A nanobody against a bacterial beta-ketoacyl-ACP reductase

The target is a bacterial beta-ketoacyl-ACP reductase, an enzyme of fatty acid synthesis, and the sequence used may represent only part of it. The site comprises one face of a helix and the loops and strands around its end. The binder is a 117-residue nanobody.

Target sequence: MKMNGKVAIVTGGARGIGAAASKVLGQRGARVIVNYLNNKDAAETVVTEIKAFGGDAAAFQADVRDDVVCGR

Starting nanobody: EVQLVESGGGLVQPGGSLRLSCAASGGTFSDSVMGWFRQAPGKEREFVAAIDLSKGSAAYADSVKGRFTISADNSKNTAYLQMNSLKPEDTAVYYCAKYRSFNQLDWGQGTLVTVSS

The predicted pose of the binder on its target:
């Protein structure tokens, strides 16, 4: 299924299952926001890999446990 | 449109080293990612390594971590792949790729690497 350029935000997207999800979404045509708290280098590595496949991505630092930031 | 020229492929024995180069010309170089993919006969093309030309962030496939190092020289618009501790399983045609825009990659013609005793 193609994502048609929709924006996907992946919490914890720099590590583990989150990194794998970010890469798959980017490969399927999503524009991926790789969310991280402390691991900027890991997030930038994921972004670099997504772009190597022709995807679009950016790293975004946010503490998603902060209710004000999440907008619950 | 960017033209990519790969070089440095060849025949090498197991445990040996090679350095691949990918020179980019034409188009805009900045704020881009360059990478390497490889394809063995009868196999799908697989990701090897990539580097962000502005930030210097590098990504590697698990199968090459610790053995391969990607780098770039922005003054020469060239990316490099240093391949150490080569194994027969690394035998493939290696392709350079450069990110142009969403879903738009420029590809080189490929350079053959053969690892055999």
């Amino acid at each position: 299924m193609k994502m048609n350029g929709k924006v996907a935000i992946v919490t914890g997207g720099a590590r583990g299952i989150g990194a794998a999800a970010s890469k798959v979404l980017g490969q399927r045509g999503a524009r991926v926001i790789v969310n991280y708290l402390n691991n900027k280098d890991a997030a930038e590595t994921v972004v670099t890999e997504i772009k190597a496949f022709g995807g679009d991505a950016a790293a975004f630092q946010a503490d998603v446990r902060d209710d004000v930031v999440c907008g619950r | 449109e960017v033209q990519l020229v790969e070089s440095g492929g060849g025949l090498v024995q197991p445990g040996g080293s090679l350095r691949l180069s990918c020179a980019a010309s034409g188009g805009t170089f900045s704020d881009s990612v360059m990478g390497w993919f490889r394809q063995a006969p009868g196999k799908e093309r697989e990701f090897v390594a990539a580097i962000d030309l502005s930030k210097g962030s590098a990504a590697y496939a698990d199968s090459v971590k610790g053995r391969f190092t990607i780098s770039a020289d922005n003054s020469k618009n060239t990316a490099y792949l240093q391949m150490n501790s080569l194994k027969p399983e690394d035998t493939a045609v290696y392709y350079c790729a450069k990110y142009r825009s969403f879903n738009q990659l420029d590809w080189g013609q490929g350079t053959l690497v053969t690892v055999s005793s």

Numbering is sequential along each chain and follows no antibody scheme. All structures and outcomes here are model predictions, untested by experiment. Each variant is built on, and compared with, the incumbent, meaning the best design so far. Mutations are always in the binder.

1. Introduce V33I/L105P and the prediction is a decline in binding. In the starting design, Val33 of CDR1 rests against the target's Thr48, Lys51 and Ala52, while Leu105 of CDR3 covers its Gly54. The variant cannot be placed with confidence, so its contacts are unknown. Proline restricts the backbone and may distort CDR3, but the two mutations cannot be judged separately.

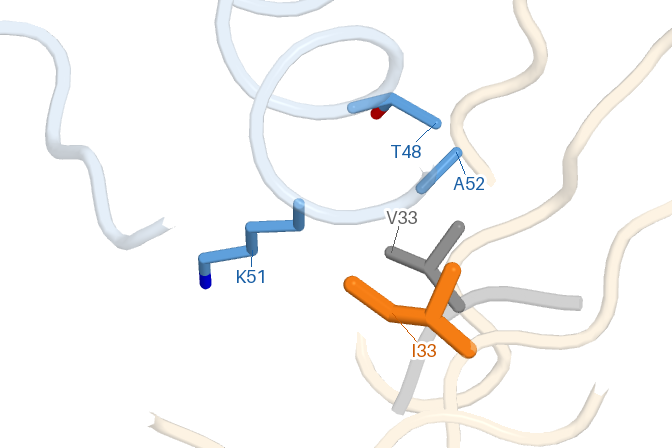
V33I beside target Thr48, Lys51 and Ala52, with the old side chain in gray, the new one in orange and target residues in blue, as in all close-ups. Here and below, any dashes link polar atoms that lie close in one sampled model; the discussion ignores those that don't recur across predictions.

2. In this model, V33G/K55L appears to leave the binder worse at binding the target. Glycine removes the side chain that meets the helix, and leucine cannot make the salt bridge that Lys55 of CDR2 forms with the target's Glu44. No reliable complex emerges, and either loss could be responsible.

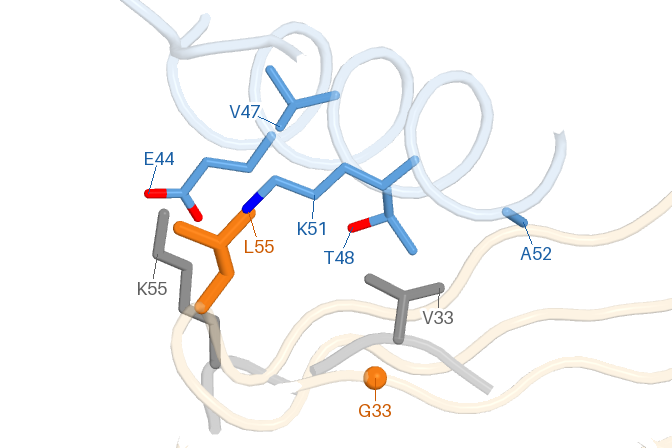
V33G/K55L with target Glu44, Thr48, Lys51 and Ala52.

3. If K55D/S57T is made, binding is likely to be poorer. Both original CDR2 residues lie against the target's Glu44. Aspartate would replace an attractive charge with a repulsive one, and threonine adds a methyl group nearby. The charge reversal is the more obvious suspect, though the variant's placement is too uncertain to confirm it.

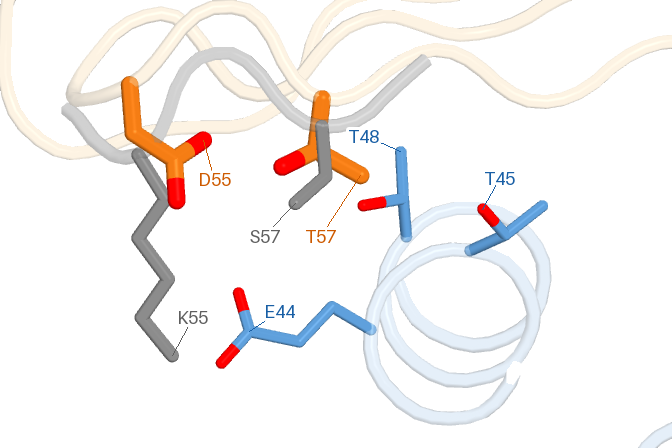
K55D/S57T near target Glu44, Thr45 and Thr48.

4. With V33A/N103T, the expected result is a decline in binding. Alanine offers the helix less nonpolar surface than valine. Asn103 of CDR3 makes a backbone-to-backbone hydrogen bond with the target's Gly54, which threonine could in principle keep. The model finds no dependable arrangement, leaving the cause open.

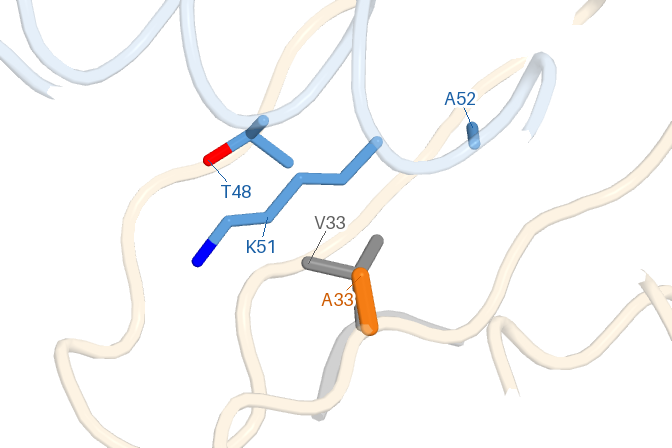
V33A facing target Thr48, Lys51 and Ala52.

5. A50T/L105V appears, in this model, to make a worse binder. Ala50 of CDR2 only grazes the target's Thr48 and Ala52, and threonine would put a larger, polar group there. Valine shortens the reach of binder position 105 toward the target's Gly54. Crowding and lost coverage are both plausible, but there is no trustworthy structure in which to check them.

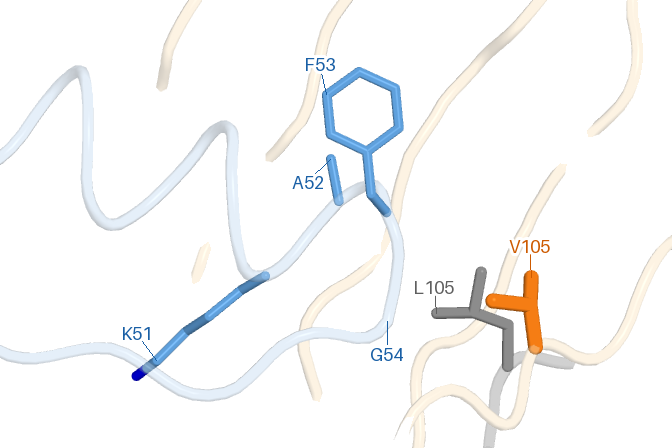
L105V beside target Lys51, Ala52, Phe53 and Gly54.

6. If K55E/L105P is made, poorer binding is likely. Glutamate would face the target's Glu44 with the same charge, and proline again replaces the leucine over its Gly54. The binder's position is unresolved. Every replacement of binder Lys55 has now accompanied a setback, which suggests that its salt bridge matters, although none was made alone. The starting design remains the incumbent.

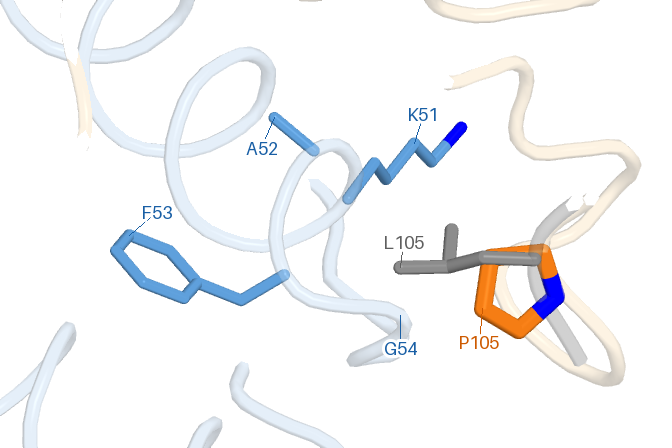
L105P, with the variant laid onto the earlier design's pose, near target Ala52, Phe53 and Gly54.

7. Introduce Y99R/F102Y and the prediction is an improvement in binding. In CDR3, Tyr99 simply lies against the target's Lys51 and Gly54. Arginine retains these contacts, hydrogen-bonds to the target backbone at Lys51 and Gly55, and forms a salt bridge with Asp56. Binder Phe102 touches the target's Gly5, Gly29, Gly55 and Asp56; tyrosine hydrogen-bonds to the backbone of the first two, keeps the others and reaches Arg31. Glycines leave the main chain accessible, which probably suits these donors. Although binder Val33 loses touch with target Thr48, the pair is carried forward.

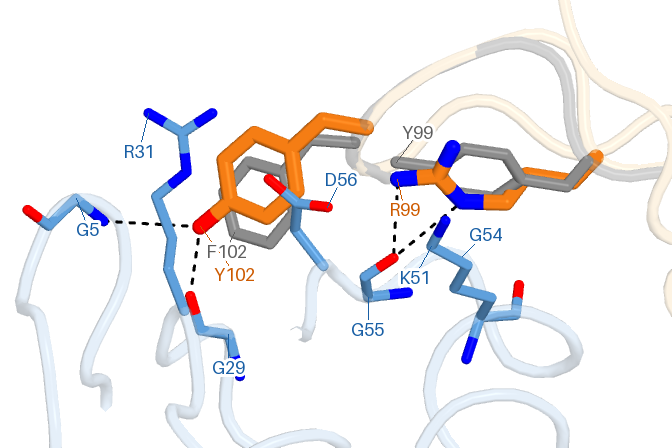
Y99R/F102Y among target Gly5, Gly29, Arg31, Lys51, Gly54, Gly55 and Asp56.

8. In this model, V33I/L105K appears to leave the binder worse at binding. Isoleucine meets the target's Lys51 and Ala52 just as valine does. Lys105 trades leucine's packing against target Phe53 and Gly54 for hydrogen bonds to the backbone of Ala52 and Phe53, and binder Arg99 gains one to target Gly54. Added hydrogen bonds need not pay: they may fail to offset the lost nonpolar contact and the cost of taking a charge out of water.

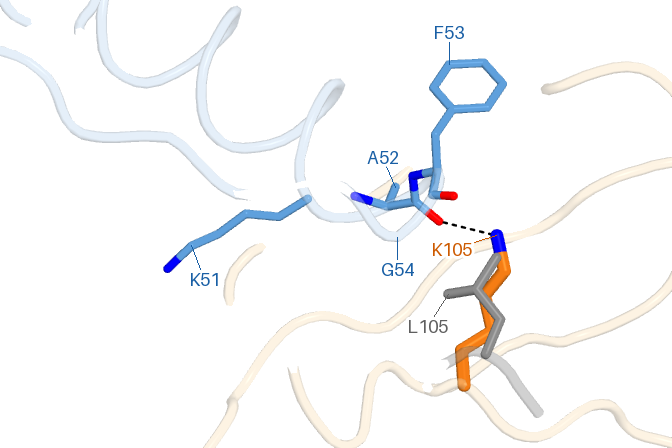
L105K next to target Lys51, Ala52, Phe53 and Gly54.

9. If V33I/N103F is made, binding is likely to be better. Ile33 again has the same partners as valine. Phe103 preserves the backbone hydrogen bond to the target's Gly54 and lays its ring over Gly29, Gly54 and Gly55, a patch with no side chains to obstruct a flat group. The new contacts point to phenylalanine, though its effect is not isolated. This variant becomes the incumbent, and because it shares V33I with variant 8, lysine looks the likelier liability there.

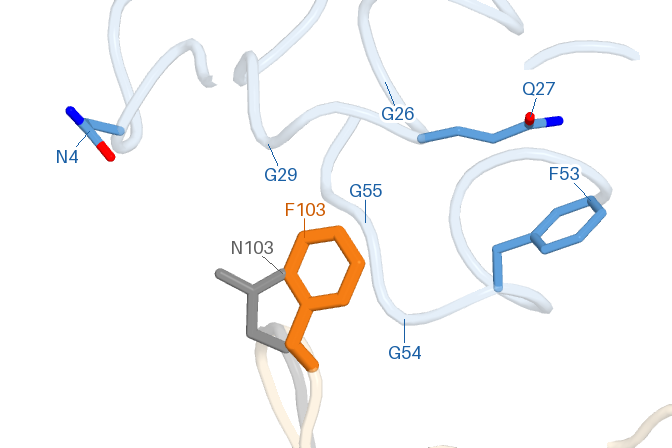
N103F with target Gly29, Phe53, Gly54 and Gly55.

10. Introduce Y102E/F103Y and what the model gives is a steep decline in binding. Glu102 gives up tyrosine's hydrogen bonds to the target's Gly5 and Gly29 and brings a negative charge close to its Asp56. Tyr103 keeps phenylalanine's contacts and adds a hydrogen bond to the backbone of target Gly29, while binder Ser57 gains one to target Thr48. The damage therefore probably comes from position 102.

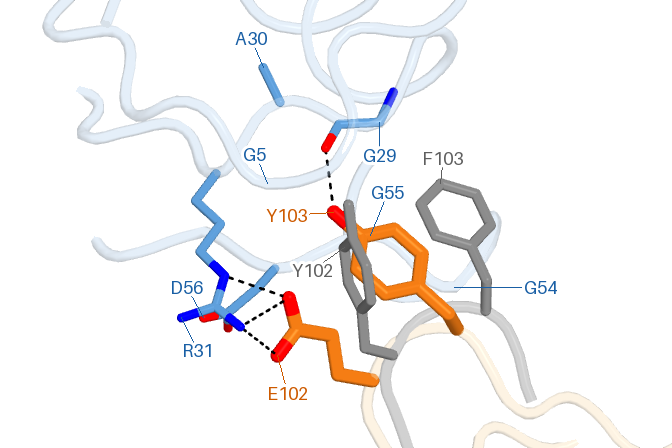
Y102E/F103Y near target Gly5, Gly29, Arg31, Gly54, Gly55 and Asp56.

11. R99L/Y102W appears, in this model, to leave the binder far worse at binding. Leucine can supply neither arginine's backbone hydrogen bonds nor its salt bridge to the target's Asp56. Tryptophan is bulkier than tyrosine and lacks its hydroxyl. No credible complex results. The mutations also remove a positive charge near the target's Lys51, but any relief is evidently insufficient.

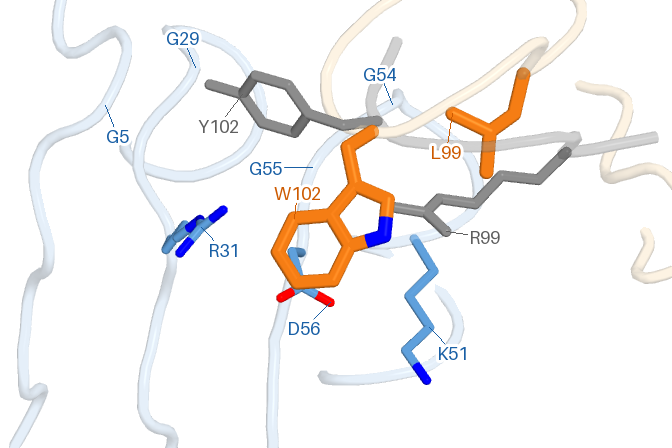
R99L/Y102W with target Gly5, Gly29, Lys51, Gly55 and Asp56.

12. If Y102F/F103A is made, binding is likely to be much poorer. Phe102 still touches the target's Arg31, Gly55 and Asp56, but without a hydroxyl it loses the bonds to Gly5 and Gly29. Ala103 retains only the backbone hydrogen bond to target Gly54. Polar anchoring and ring packing disappear together, so the cost cannot be divided between them.

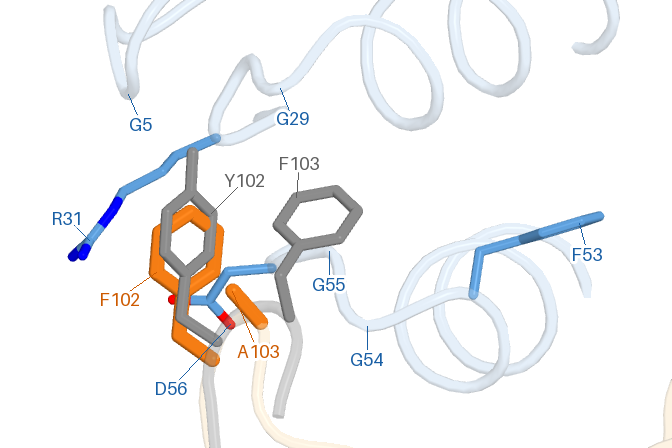
Y102F/F103A beside target Gly5, Gly29, Arg31, Gly54, Gly55 and Asp56.

13. With D31N/F103G, the prediction is a decline in binding. Asp31 of CDR1 just brushes the target's Lys51, and asparagine makes no lasting contact. Gly103 keeps the backbone bond to target Gly54 but leaves the glycine patch uncovered, and binder Lys55 now approaches the like-charged Lys51. The fall is smaller than in variant 12, where the ring at 103 is also lost, hinting that the hydroxyl of binder Tyr102 makes its own contribution.

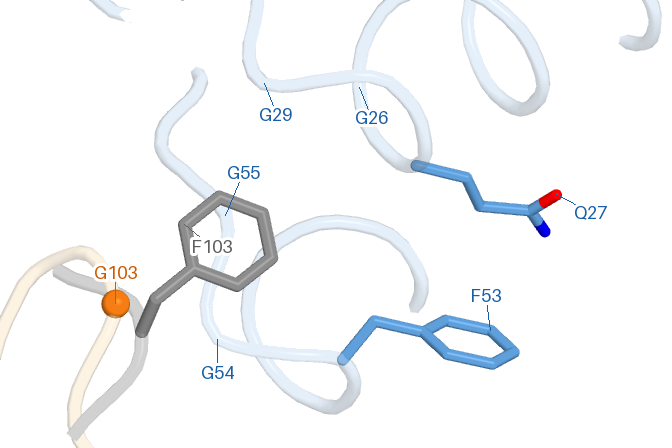
F103G with target Gly29, Phe53, Gly54 and Gly55.

14. In this model, F29I/A58T appears to leave the binder better at binding. Position 29 of CDR1 makes no sustained target contact before or after, and Thr58 of CDR2 keeps alanine's backbone hydrogen bond to the target's Thr45. Binder Phe47 loses contact with target Phe53, as does binder Tyr102 with target Asp56. The contacts do not explain the gain. Both mutations pass into the new incumbent.

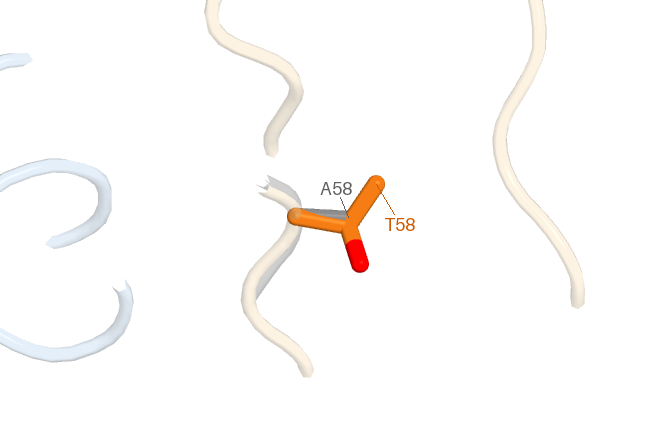
A58T, with no target residue close enough to be drawn.

15. If I33S/Y102K is made, much poorer binding is likely. Serine puts a small polar group where isoleucine meets the target's Lys51 and Ala52. Lysine replaces the ring anchored at target Gly5 and Gly29 with a flexible chain, whose charge might attract Asp56 but repel Arg31. These remain conjectures, since the variant has no well-defined position on the target.

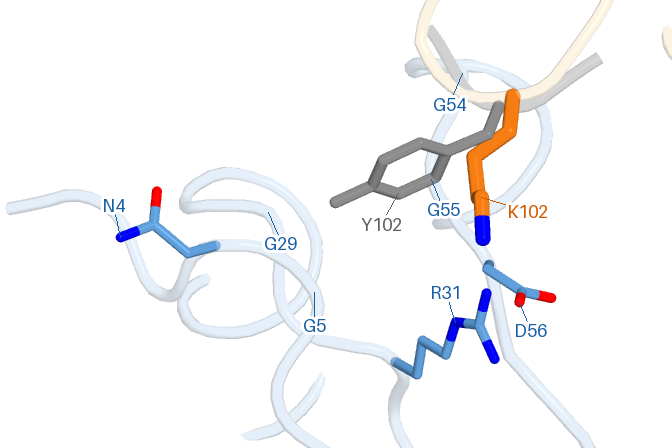
Y102K near target Gly5, Gly29, Arg31 and Asp56.

16. Introduce A59P/Y102A and the expected result is a large decline in binding. Ala102 touches only the target's Asp56, abandoning tyrosine's hydrogen bonds and packing. In CDR2, Pro59 keeps alanine's contacts with target Thr48 and Glu49 but not Thr45. Binder Thr58 also loses its backbone bond to Thr45, and binder Phe103 its packing against target Gly54. New CDR2 contacts, including a hydrogen bond from Ser57 to the backbone of target Glu44, apparently cannot compensate for disruption in both loops.

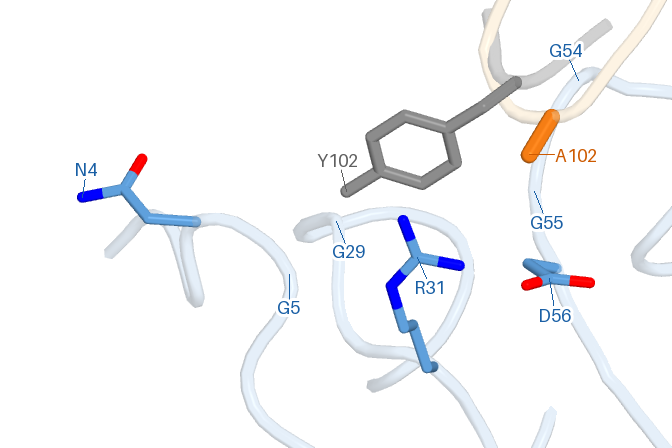
Y102A with target Gly5, Gly29, Arg31, Gly55 and Asp56.

17. I33L/F103W appears, in this model, to make a worse binder. Leu33 adds the target's Thr48 to isoleucine's partners. Trp103 keeps the backbone bond and extends to target Met1 and Gln27, but both it and binder Tyr102 lose their packing against Gly29. Binder Lys55 also draws near target Lys51. The larger ring may shift CDR3 away from its best fit, though leucine could share the blame.

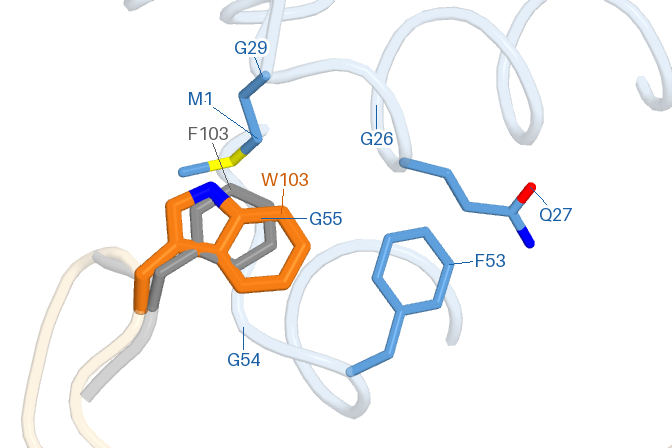
F103W among target Met1, Gln27, Gly29, Phe53, Gly54 and Gly55.

18. If I33Y/R99D is made, binding is likely to be far poorer. Tyrosine demands much more room against the target's Lys51 and Ala52. Aspartate lacks arginine's reach and hydrogen-bond donors, and carries the same charge as the target's Asp56. The model cannot settle on a complex, so crowding and charge reversal are only inferred causes.

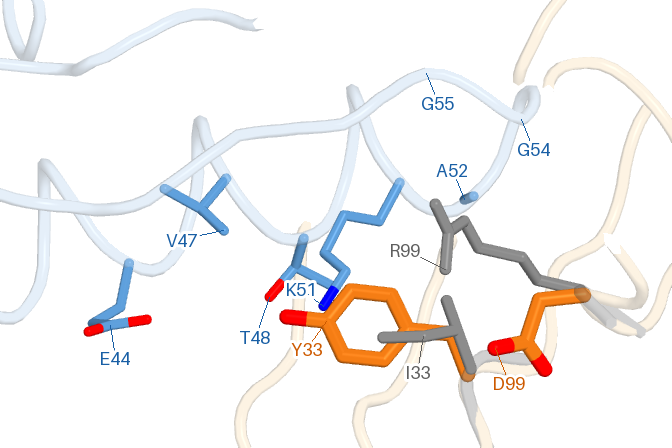
I33Y/R99D, with the variant laid onto the earlier design's pose, near target Thr48, Lys51, Ala52 and Gly55.

The best design overall is variant 14, which carries F29I/V33I/A58T/Y99R/F102Y/N103F. It is predicted to bind far better than the starting nanobody, and its modelled interface is of moderate confidence.

Final nanobody: EVQLVESGGGLVQPGGSLRLSCAASGGTISDSIMGWFRQAPGKEREFVAAIDLSKGSTAYADSVKGRFTISADNSKNTAYLQMNSLKPEDTAVYYCAKRRSYFQLDWGQGTLVTVSS

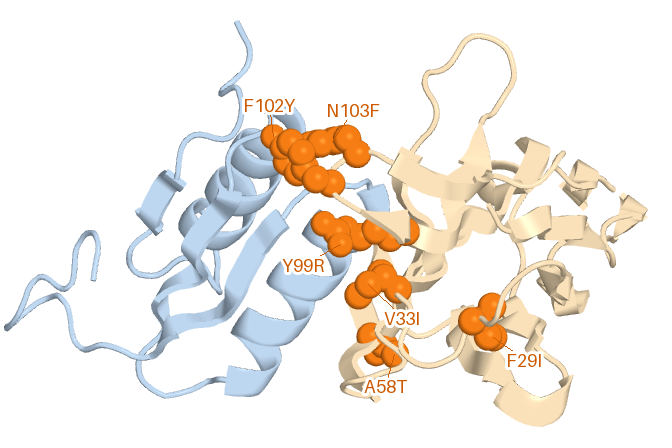
The whole final complex, with the target in pale blue, the binder in pale orange and side chains that differ from the start as orange spheres.

The predictions favor a CDR3 matched to the target's glycine-rich loops. They prefer arginine at binder position 99, pairing with target Asp56 and the backbone of Lys51 and Gly55; tyrosine at 102, bonding to target Gly5 and Gly29; and a phenylalanine-sized ring at 103, covering target Gly29, Phe53, Gly54 and Gly55 while the main chain bonds to Gly54. Leucine at 105 completes the nonpolar cover of target Phe53 and Gly54.

Along the helix, they favor valine or isoleucine at binder position 33, against target Lys51 and Ala52, and lysine at 55, opposite target Glu44. Binder Ser57, Thr58 and Ala59 add hydrogen bonds and close contacts, and framework Phe37 and Phe47 meet target Phe53 and Glu49, respectively. Binder Ile29 and Thr58 are retained without a clear reason for their joint benefit.

The predictions argue against acidic residues at binder positions 55, 99 and 102, any replacement tried for Tyr102, very small or oversized side chains at 33 and 103, and proline, valine or lysine at 105. Because every variant changes two residues, these preferences are inferred from pairs, and they are best supported where several variants agree.